Side-chain substitutions in a minibinder against FliT

The site on the flagella biosynthesis regulatory protein FliT from Enterobacterales posed a problem of mixed chemistry. Its long, mostly helical surface interspersed aliphatic and aromatic side chains with acidic and basic ones, so a binder had to cover nonpolar patches while leaving the neighbouring charges either paired or solvated. Variants of a 67-residue, three-helix minibinder were compared at this site.

Target sequence: MEANLGLLQHYQQLLATSTAMLVLTKSGRWDELIAYEVDYLSAVEKLTRFQDASEIAPHLQAQIRPILKQILDNEVELKALLNQRMEELRALVGQTSRQHNLNAAYGRLSGNILFPNDL

Starting binder sequence: MTMKEILKAQKAMVAKLPAKGEPPTEEEQLELIELILEAHTVKNEDGKDPYPSTSEGLEKLRKKFAN

Here is the predicted structure of the unmutated complex.
Amino acid sequence: MEANLGLLQHYQQLLATSTAMLVLTKSGRWDELIAYEVDYLSAVEKLTRFQDASEIAPHLQAQIRPILKQILDNEVELKALLNQRMEELRALVGQTSRQHNLNAAYGRLSGNILFPNDL
Amino acid sequence: MTMKEILKAQKAMVAKLPAKGEPPTEEEQLELIELILEAHTVKNEDGKDPYPSTSEGLEKLRKKFAN
Repeated sequence: MEANLGLLQHYQQLLATSTAMLVLTKSGRWDELIAYEVDYLSAVEKLTRFQDASEIAPHLQAQIRPILKQILDNEVELKALLNQRMEELRALVGQTSRQHNLNAAYGRLSGNILFPNDL
Repeated sequence: MTMKEILKAQKAMVAKLPAKGEPPTEEEQLELIELILEAHTVKNEDGKDPYPSTSEGLEKLRKKFAN
């Protein structure tokens, strides 16, 4: 009963969440991004459990398709942006680890020492 | 990691990061990004994880509405 009205609204909300995640990623607002991500995952999982497409009215399906298309496009862009940032961060974190290793390890500490406390 | 484990780790970050009151460090940014990408790409190859990754879930939805 309420599921038909709620279904379109769920896709609209998923699109809104996906769009917000792109903005947060581009703005570097990482602590906010992870909270949106948790909501996004829950919403996708719920939608995969919803009614079969064959039980959905054709006019509603026609409204959902463009929304889902945009969500899929946002997903591609989000992954690309996050992969780019991940590569940047790995280089930065790796540079810091090499400097720390050189400063700390020579002569006094084993070159294979790990600082579990730092991580 | 399973999707259940990934989601649990993400929720822990949601609680931890705001409590600092400071922007996440580069190491914290890397950790959160890796968790997000893992959740979006993990494959349920043996079928034991009851929850699909986000990309698998979205693809199932796309196929439902392909025609």

All structures, and every gain, loss or lack of change described here, were computed rather than measured. Each candidate was built on the current lead, initially the starting binder, and compared with it. Substitutions always refer to the binder, and the residues they contacted belong to FliT.

(1) L61Y replaced a helix 3 leucine that lay against target L47, T48 and L68. With this substitution in place, the binder was predicted to hold FliT much as before, and the starting design remained the lead. The tyrosine contacted target T48 and Q51 and formed hydrogen bonds to the T48 backbone and D52. These polar contacts may have merely offset the lost packing on the two leucines.

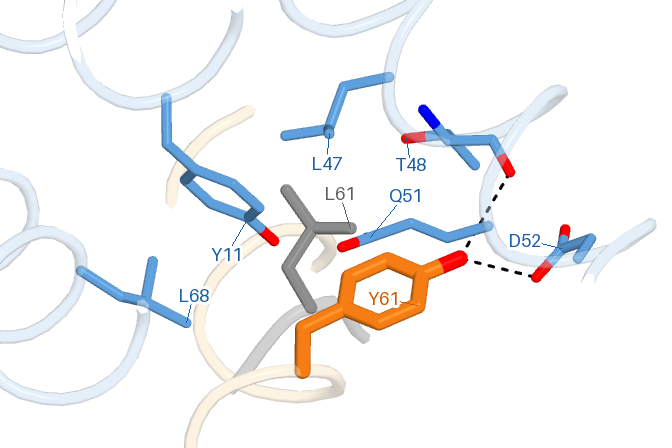
Binder substitution L61Y, with the old side chain in gray, the new one in orange, and target residues including L47, T48, Q51, D52 and L68 in blue. Each close-up shows one of several predicted models, with close polar atoms joined by dashes; the description keeps to bonds found in a majority of the models.

(2) E26I altered a helix 2 glutamate resting on target L89 and L92. The candidate's computed affinity stayed about level with the current lead, and it was set aside. Isoleucine touched the same leucines, while binder E27 and Q29 lost some nearby packing. A more hydrophobic side chain apparently added little here.

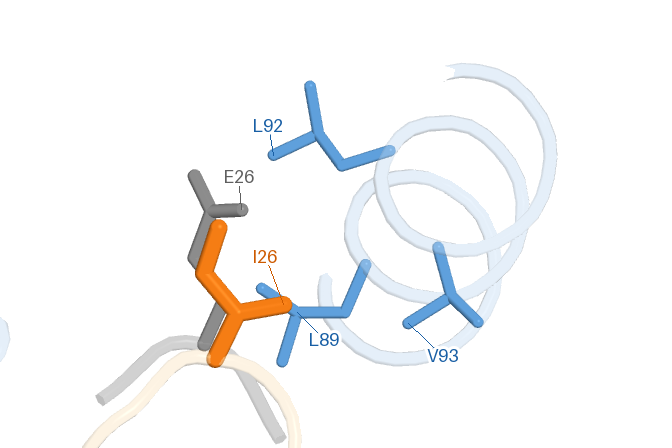
Binder substitution E26I beside target L89, L92 and V93.

(3) E27Q and F65I were made together. In helix 2, E27 had touched target V93; in helix 3, F65 had nestled among target Y11, I56, Q61 and I64, with a backbone hydrogen bond to R65. Predicted binding stayed put, and neither substitution was kept. Glutamine only grazed V93, while isoleucine retained the backbone bond and packed against I64, R65 and L68, perhaps compensating for the missing ring.

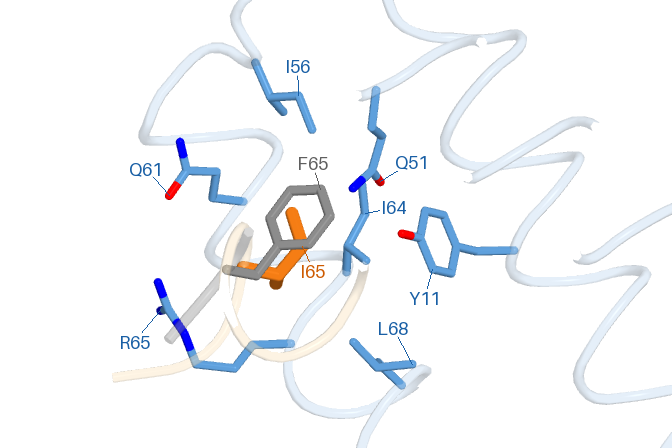
Binder substitution F65I among target Y11, I56, Q61, I64, R65 and L68.

(4) H40F was paired with K64V. The helix 2 histidine had hydrogen-bonded to target E37 and E75 and contacted Y40 and K79, while the helix 3 lysine had touched target A53. Once both were replaced, the modelled binder held FliT about as tightly as before, leaving the lead unchanged. Phenylalanine lay against L78 and K79, and valine brushed Q51 and I56. Nonpolar packing may have balanced the lost hydrogen bonds.

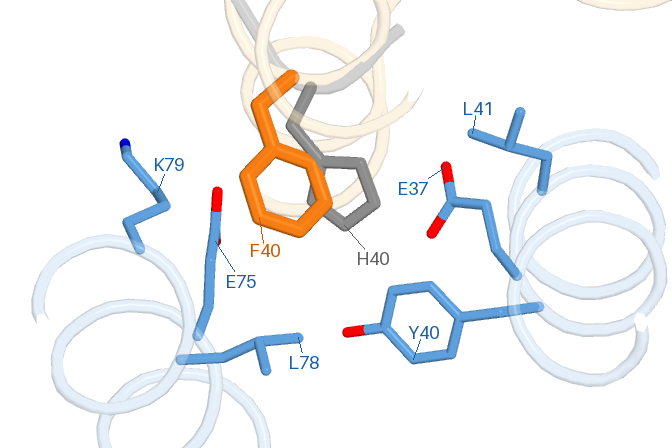
Binder substitution H40F near target E37, Y40, E75, L78 and K79.

(5) Q10I and V14K both fell in helix 1, where Q10 had contacted target I34 and hydrogen-bonded to E37, and V14 had covered target I34 and A35. Estimated affinity remained close to that of the current lead, and the pair was dropped. Both new side chains kept their predecessors' packing partners, suggesting that the hydrogen bond was dispensable in this combination.

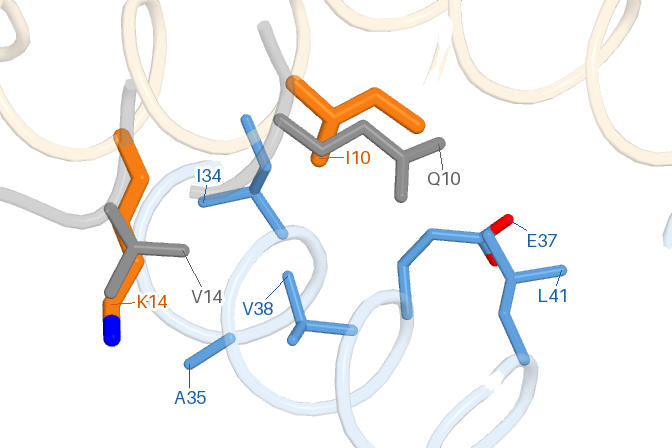
Binder substitutions Q10I and V14K facing target I34, A35 and E37.

(6) L7R and A66F changed opposite ends of the chain. L7, in helix 1, had only skimmed target V38 and L41, and A66, in helix 3, had no persistent contact. Predicted binding went up, and this candidate became the current lead. Arginine packed against target L41, hydrogen-bonded to S42 and formed a salt bridge with E45, while phenylalanine lay across R65, L68 and K69. Both appeared to extend the interface, although their contributions could not be separated.

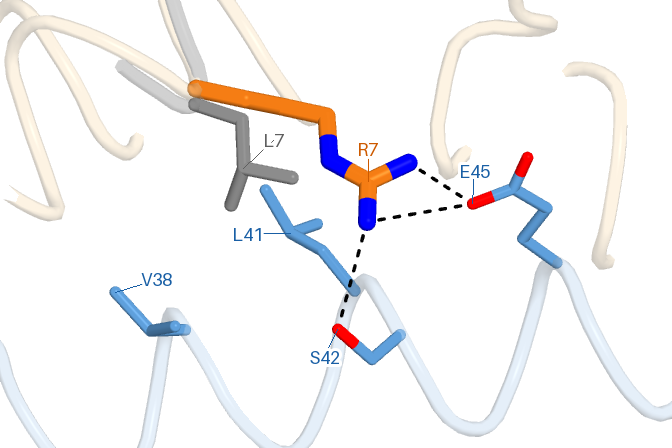
Binder substitution L7R with target V38, L41, S42 and E45.

(7) T54A shortened a helix 3 residue that had pressed against target Y40 and L41. With alanine installed, the binder was predicted to bind more tightly, and the substitution was carried forward. Alanine made only glancing contact with Y40, L41, V44 and E75, and binder M3 regained its earlier contact with target L41. The smaller residue may have eased crowding or avoided burying a hydroxyl group.

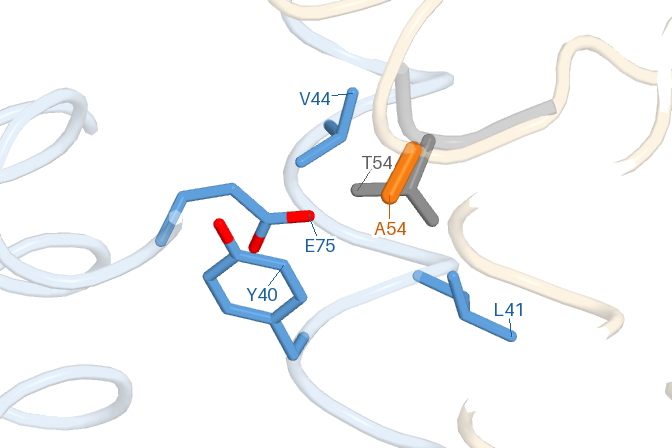
Binder substitution T54A opposite target Y40, L41, V44 and E75.

(8) Q10W and P18R were combined in helix 1. Q10 had engaged target I34 and E37, whereas P18 had no stable partner. The candidate's computed affinity sank below that of the current lead, and it was discarded. Tryptophan spread over I34, E37, V38 and L41, and the new arginine found no lasting contact. Binder R7, K11 and V14 each lost an interaction, so the bulky ring may have displaced its neighbours, though an effect of P18R could not be excluded.

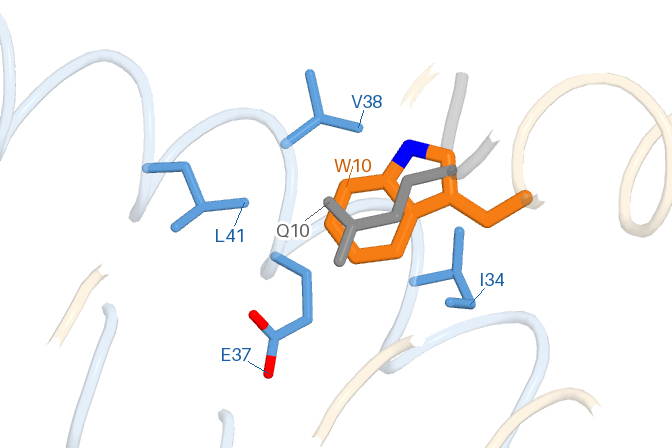
Binder substitution Q10W beside target I34, E37, V38 and L41.

(9) H40M and P52K replaced the histidine bonded to target E37 and E75 and a loop proline that lightly touched target E45 and T48. Modelled binding held steady, and the lead was retained. Methionine contacted E37 and L78, while lysine scarcely reached L41 and E45. Binder R7 switched its salt bridge from target E45 to E37, which may have helped compensate for the lost histidine bonds.

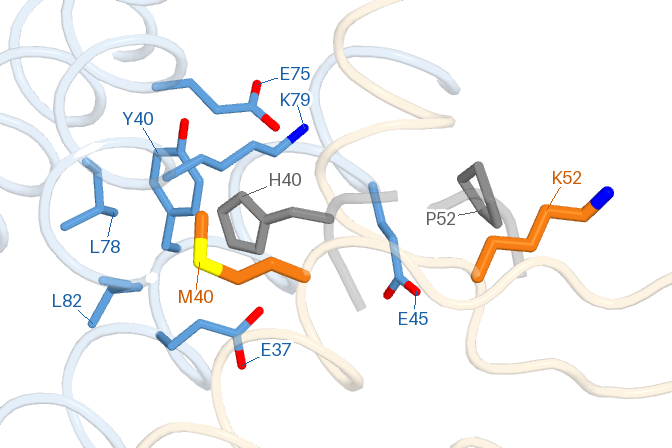
Binder substitutions H40M and P52K with target E37, E45, E75 and L78.

(10) V14I and Y51N changed the helix 1 valine over target I34 and A35 and a loop tyrosine lying against target E45. Carrying both, the binder was expected to bind as before, and neither was retained. Isoleucine packed only against I34, and asparagine made marginal contact with E45 and R49. The tyrosine's packing therefore seemed minor, or was offset by contacts gained at binder R7 and S55.

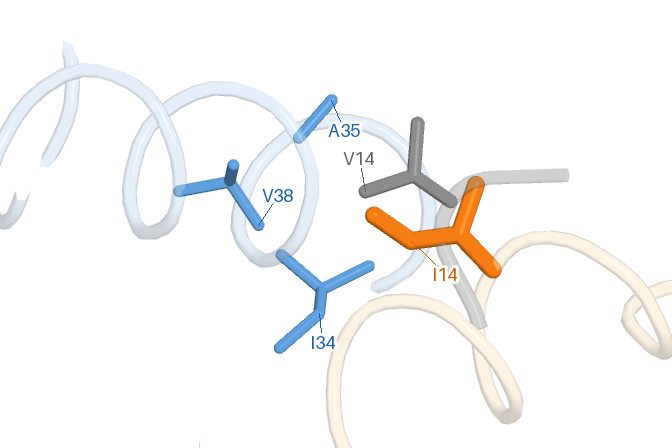
Binder substitution V14I near target I34, A35 and V38.

(11) L30Y enlarged a helix 2 leucine that contacted target M86, L89, R90 and V93. Predicted affinity was roughly level with the current lead, which stayed in place. Tyrosine kept all of those partners except V93, and binder E34 lost its salt bridge to target R90. The patch appeared to accommodate a ring without rewarding it.

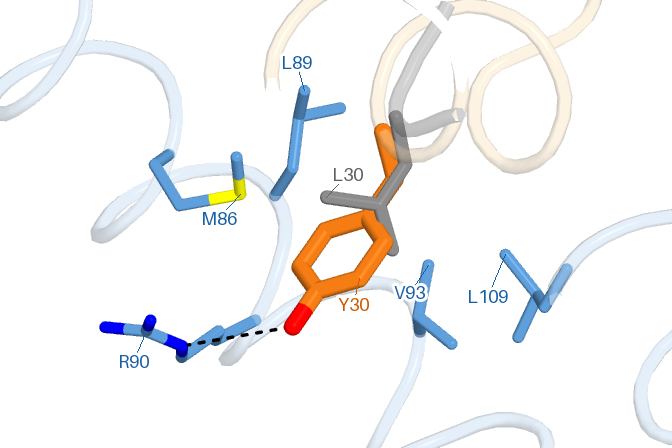
Binder substitution L30Y against target M86, L89, R90 and V93.

(12) R7E reversed the helix 1 charge paired with target E45, and L58R replaced a helix 3 leucine resting on target L72 and E75. Computed binding went down, and the candidate was rejected. Glutamate had no steady contact, although the new arginine packed against Y40 and V44 and formed a salt bridge with E75. Repulsion from E45, the cost of burying arginine, or both could have been responsible.

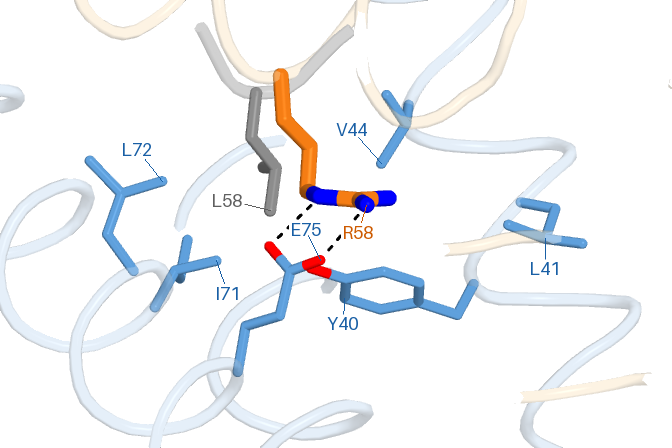
Binder substitution L58R among target Y40, V44, L72 and E75.

(13) P52L and S55D altered the loop proline that grazed target E45 and T48 and a helix 3 serine hydrogen-bonded to target K79. Once both were introduced, the binder was predicted to grip FliT more tightly, and this candidate became the current lead. Leucine packed against T48, and aspartate formed a salt bridge with K79 despite lying near the like-charged E75. The added packing, the ion pair or both presumably outweighed that repulsion.

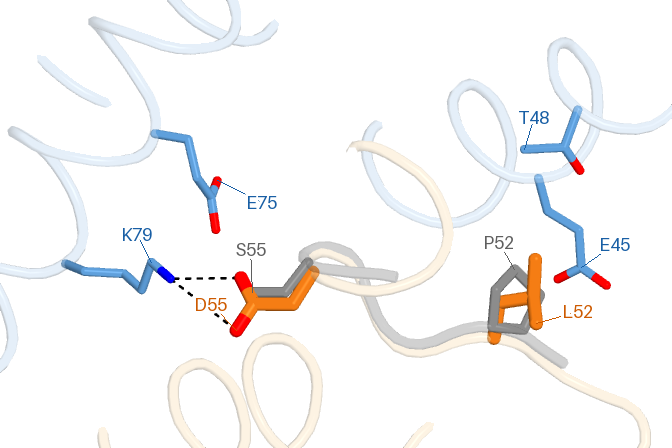
Binder substitutions S55D and P52L with target E45, T48, E75 and K79.

(14) E34L was combined with P50V. In helix 2, E34 had touched target M86 and paired with R90, while the loop proline had brushed target E45. Estimated affinity approximately matched the current lead, and the pair was not adopted. Leucine kept the M86 contact without the salt bridge, and valine remained peripheral, suggesting that this ion pair contributed little overall.

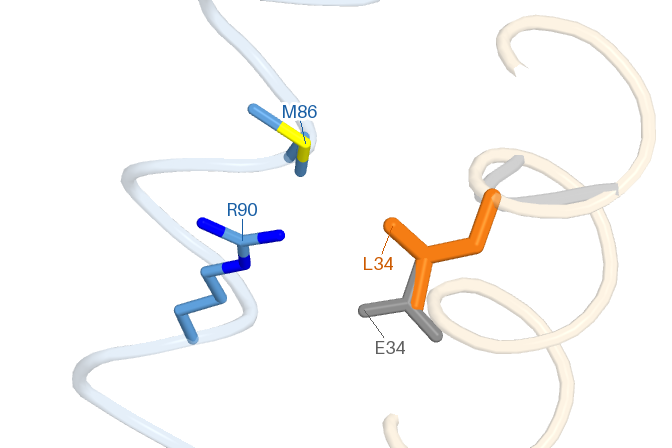
Binder substitution E34L beside target M86 and R90.

(15) A54W replaced the helix 3 alanine that sat in light contact with target Y40, L41 and E75. Predicted binding fell sharply, and alanine was kept. Tryptophan contacted target M21, E37, Y40, L41 and E75, but binder R7 lost its bonds to target S42 and E45, and binder Q10 lost its hydrogen bond to E37. Together with T54A, this suggested a confined position where bulk disturbed the seating of the helices.

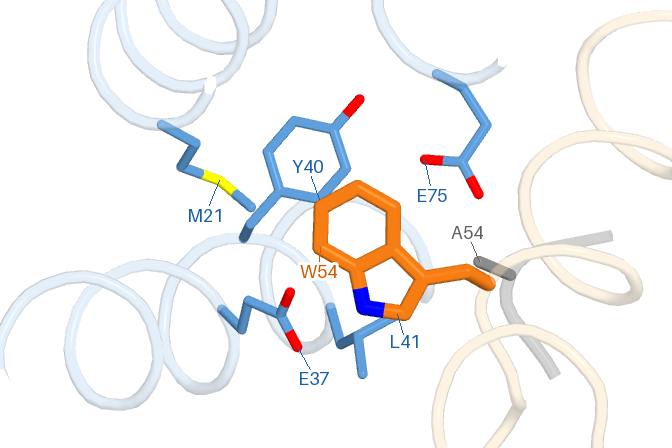
Binder substitution A54W among target M21, E37, Y40, L41 and E75.

(16) L30Y was tried again, now with I33V in the same helix. L30 had covered target M86, L89, R90 and V93, and I33 had contacted target W30, L82, R85 and M86. With both changes, the modelled binder bound much as before, and the lead stood. Tyrosine again lacked the V93 contact, and valine gave up only R85, so the remaining hydrophobic packing apparently sufficed.

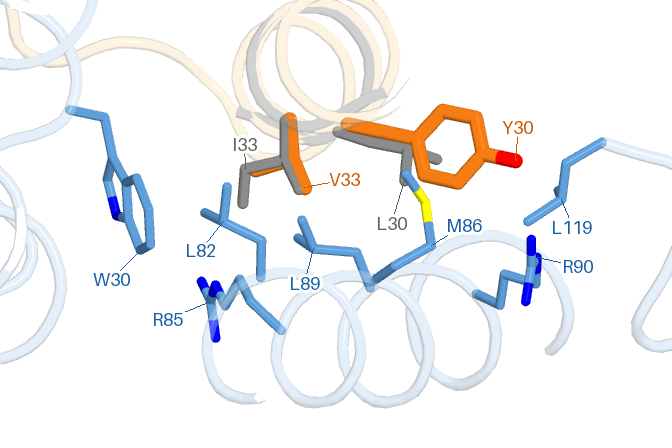
Binder substitutions I33V and L30Y facing target W30, L82, R85, M86, L89 and R90.

(17) F65Y added a hydroxyl to the helix 3 ring surrounded by target Y11, I56, Q61, I64, R65 and L68. The candidate's computed affinity stayed near that of the current lead, and phenylalanine was retained. Tyrosine preserved nearly all the packing and the backbone hydrogen bond to R65, while its hydroxyl seemed to find no partner.

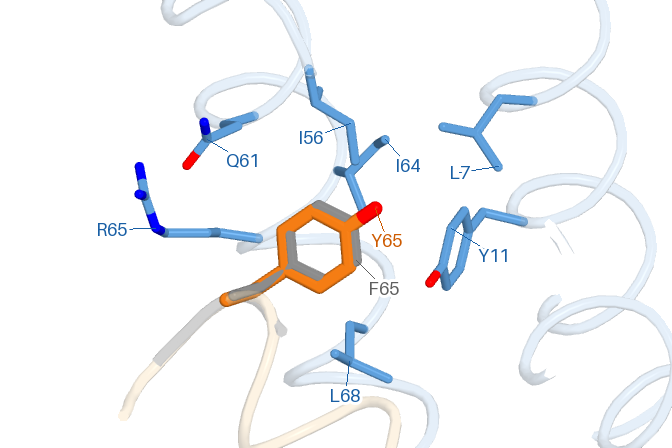
Binder substitution F65Y among target Y11, I56, Q61, I64, R65 and L68.

(18) L37V shortened a helix 2 leucine spanning target K79, L82, N83 and M86. Predicted binding was essentially unchanged, and the substitution was not kept. Valine reached only L82 and M86, suggesting that these nonpolar partners supplied most of the useful contact.

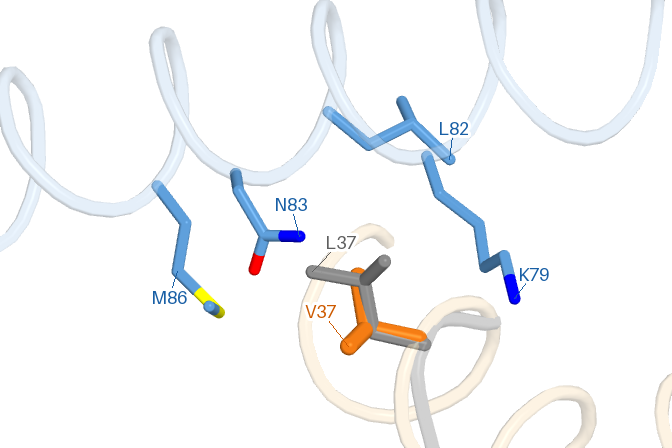
Binder substitution L37V beside target K79, L82, N83 and M86.

The best design overall was candidate 13, which carried L7R, P52L, T54A, S55D and A66F. It was predicted to bind far better than the starting binder, and its interface was modelled with confidence.

Final binder sequence: MTMKEIRKAQKAMVAKLPAKGEPPTEEEQLELIELILEAHTVKNEDGKDPYLSADEGLEKLRKKFFN

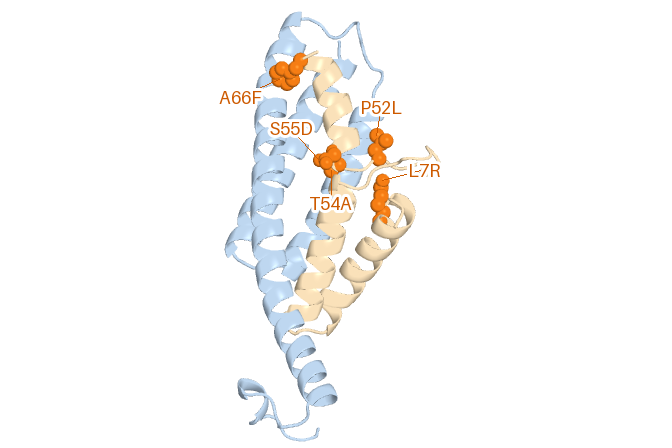
The whole final complex, with FliT in pale blue, the binder in pale orange and the side chains that differ from the start as orange spheres.

Overall, the predictions favored an extended hydrophobic interface supported by complementary charges. Binder L30, I33, I36 and L37 covered the target surface around W30, L82 and M86, while binder L58, L61 and F65 covered the region around target V44, L47, I64, L68 and L72. Other nonpolar or aromatic residues were tolerated at binder positions 30, 33, 37, 61 and 65 without predicted gain, as were phenylalanine and methionine in place of H40.

The clearest single preference was for a small side chain at binder position 54. The predictions also favored arginine at 7, near target S42 and E45, together with an aromatic residue at 66, and leucine at 52 together with aspartate at 55, near target K79; each combination was supported only as a pair. They argued most strongly against bulk at 54, and also against tryptophan at 10 combined with arginine at 18, and an acidic residue at 7 combined with arginine at 58.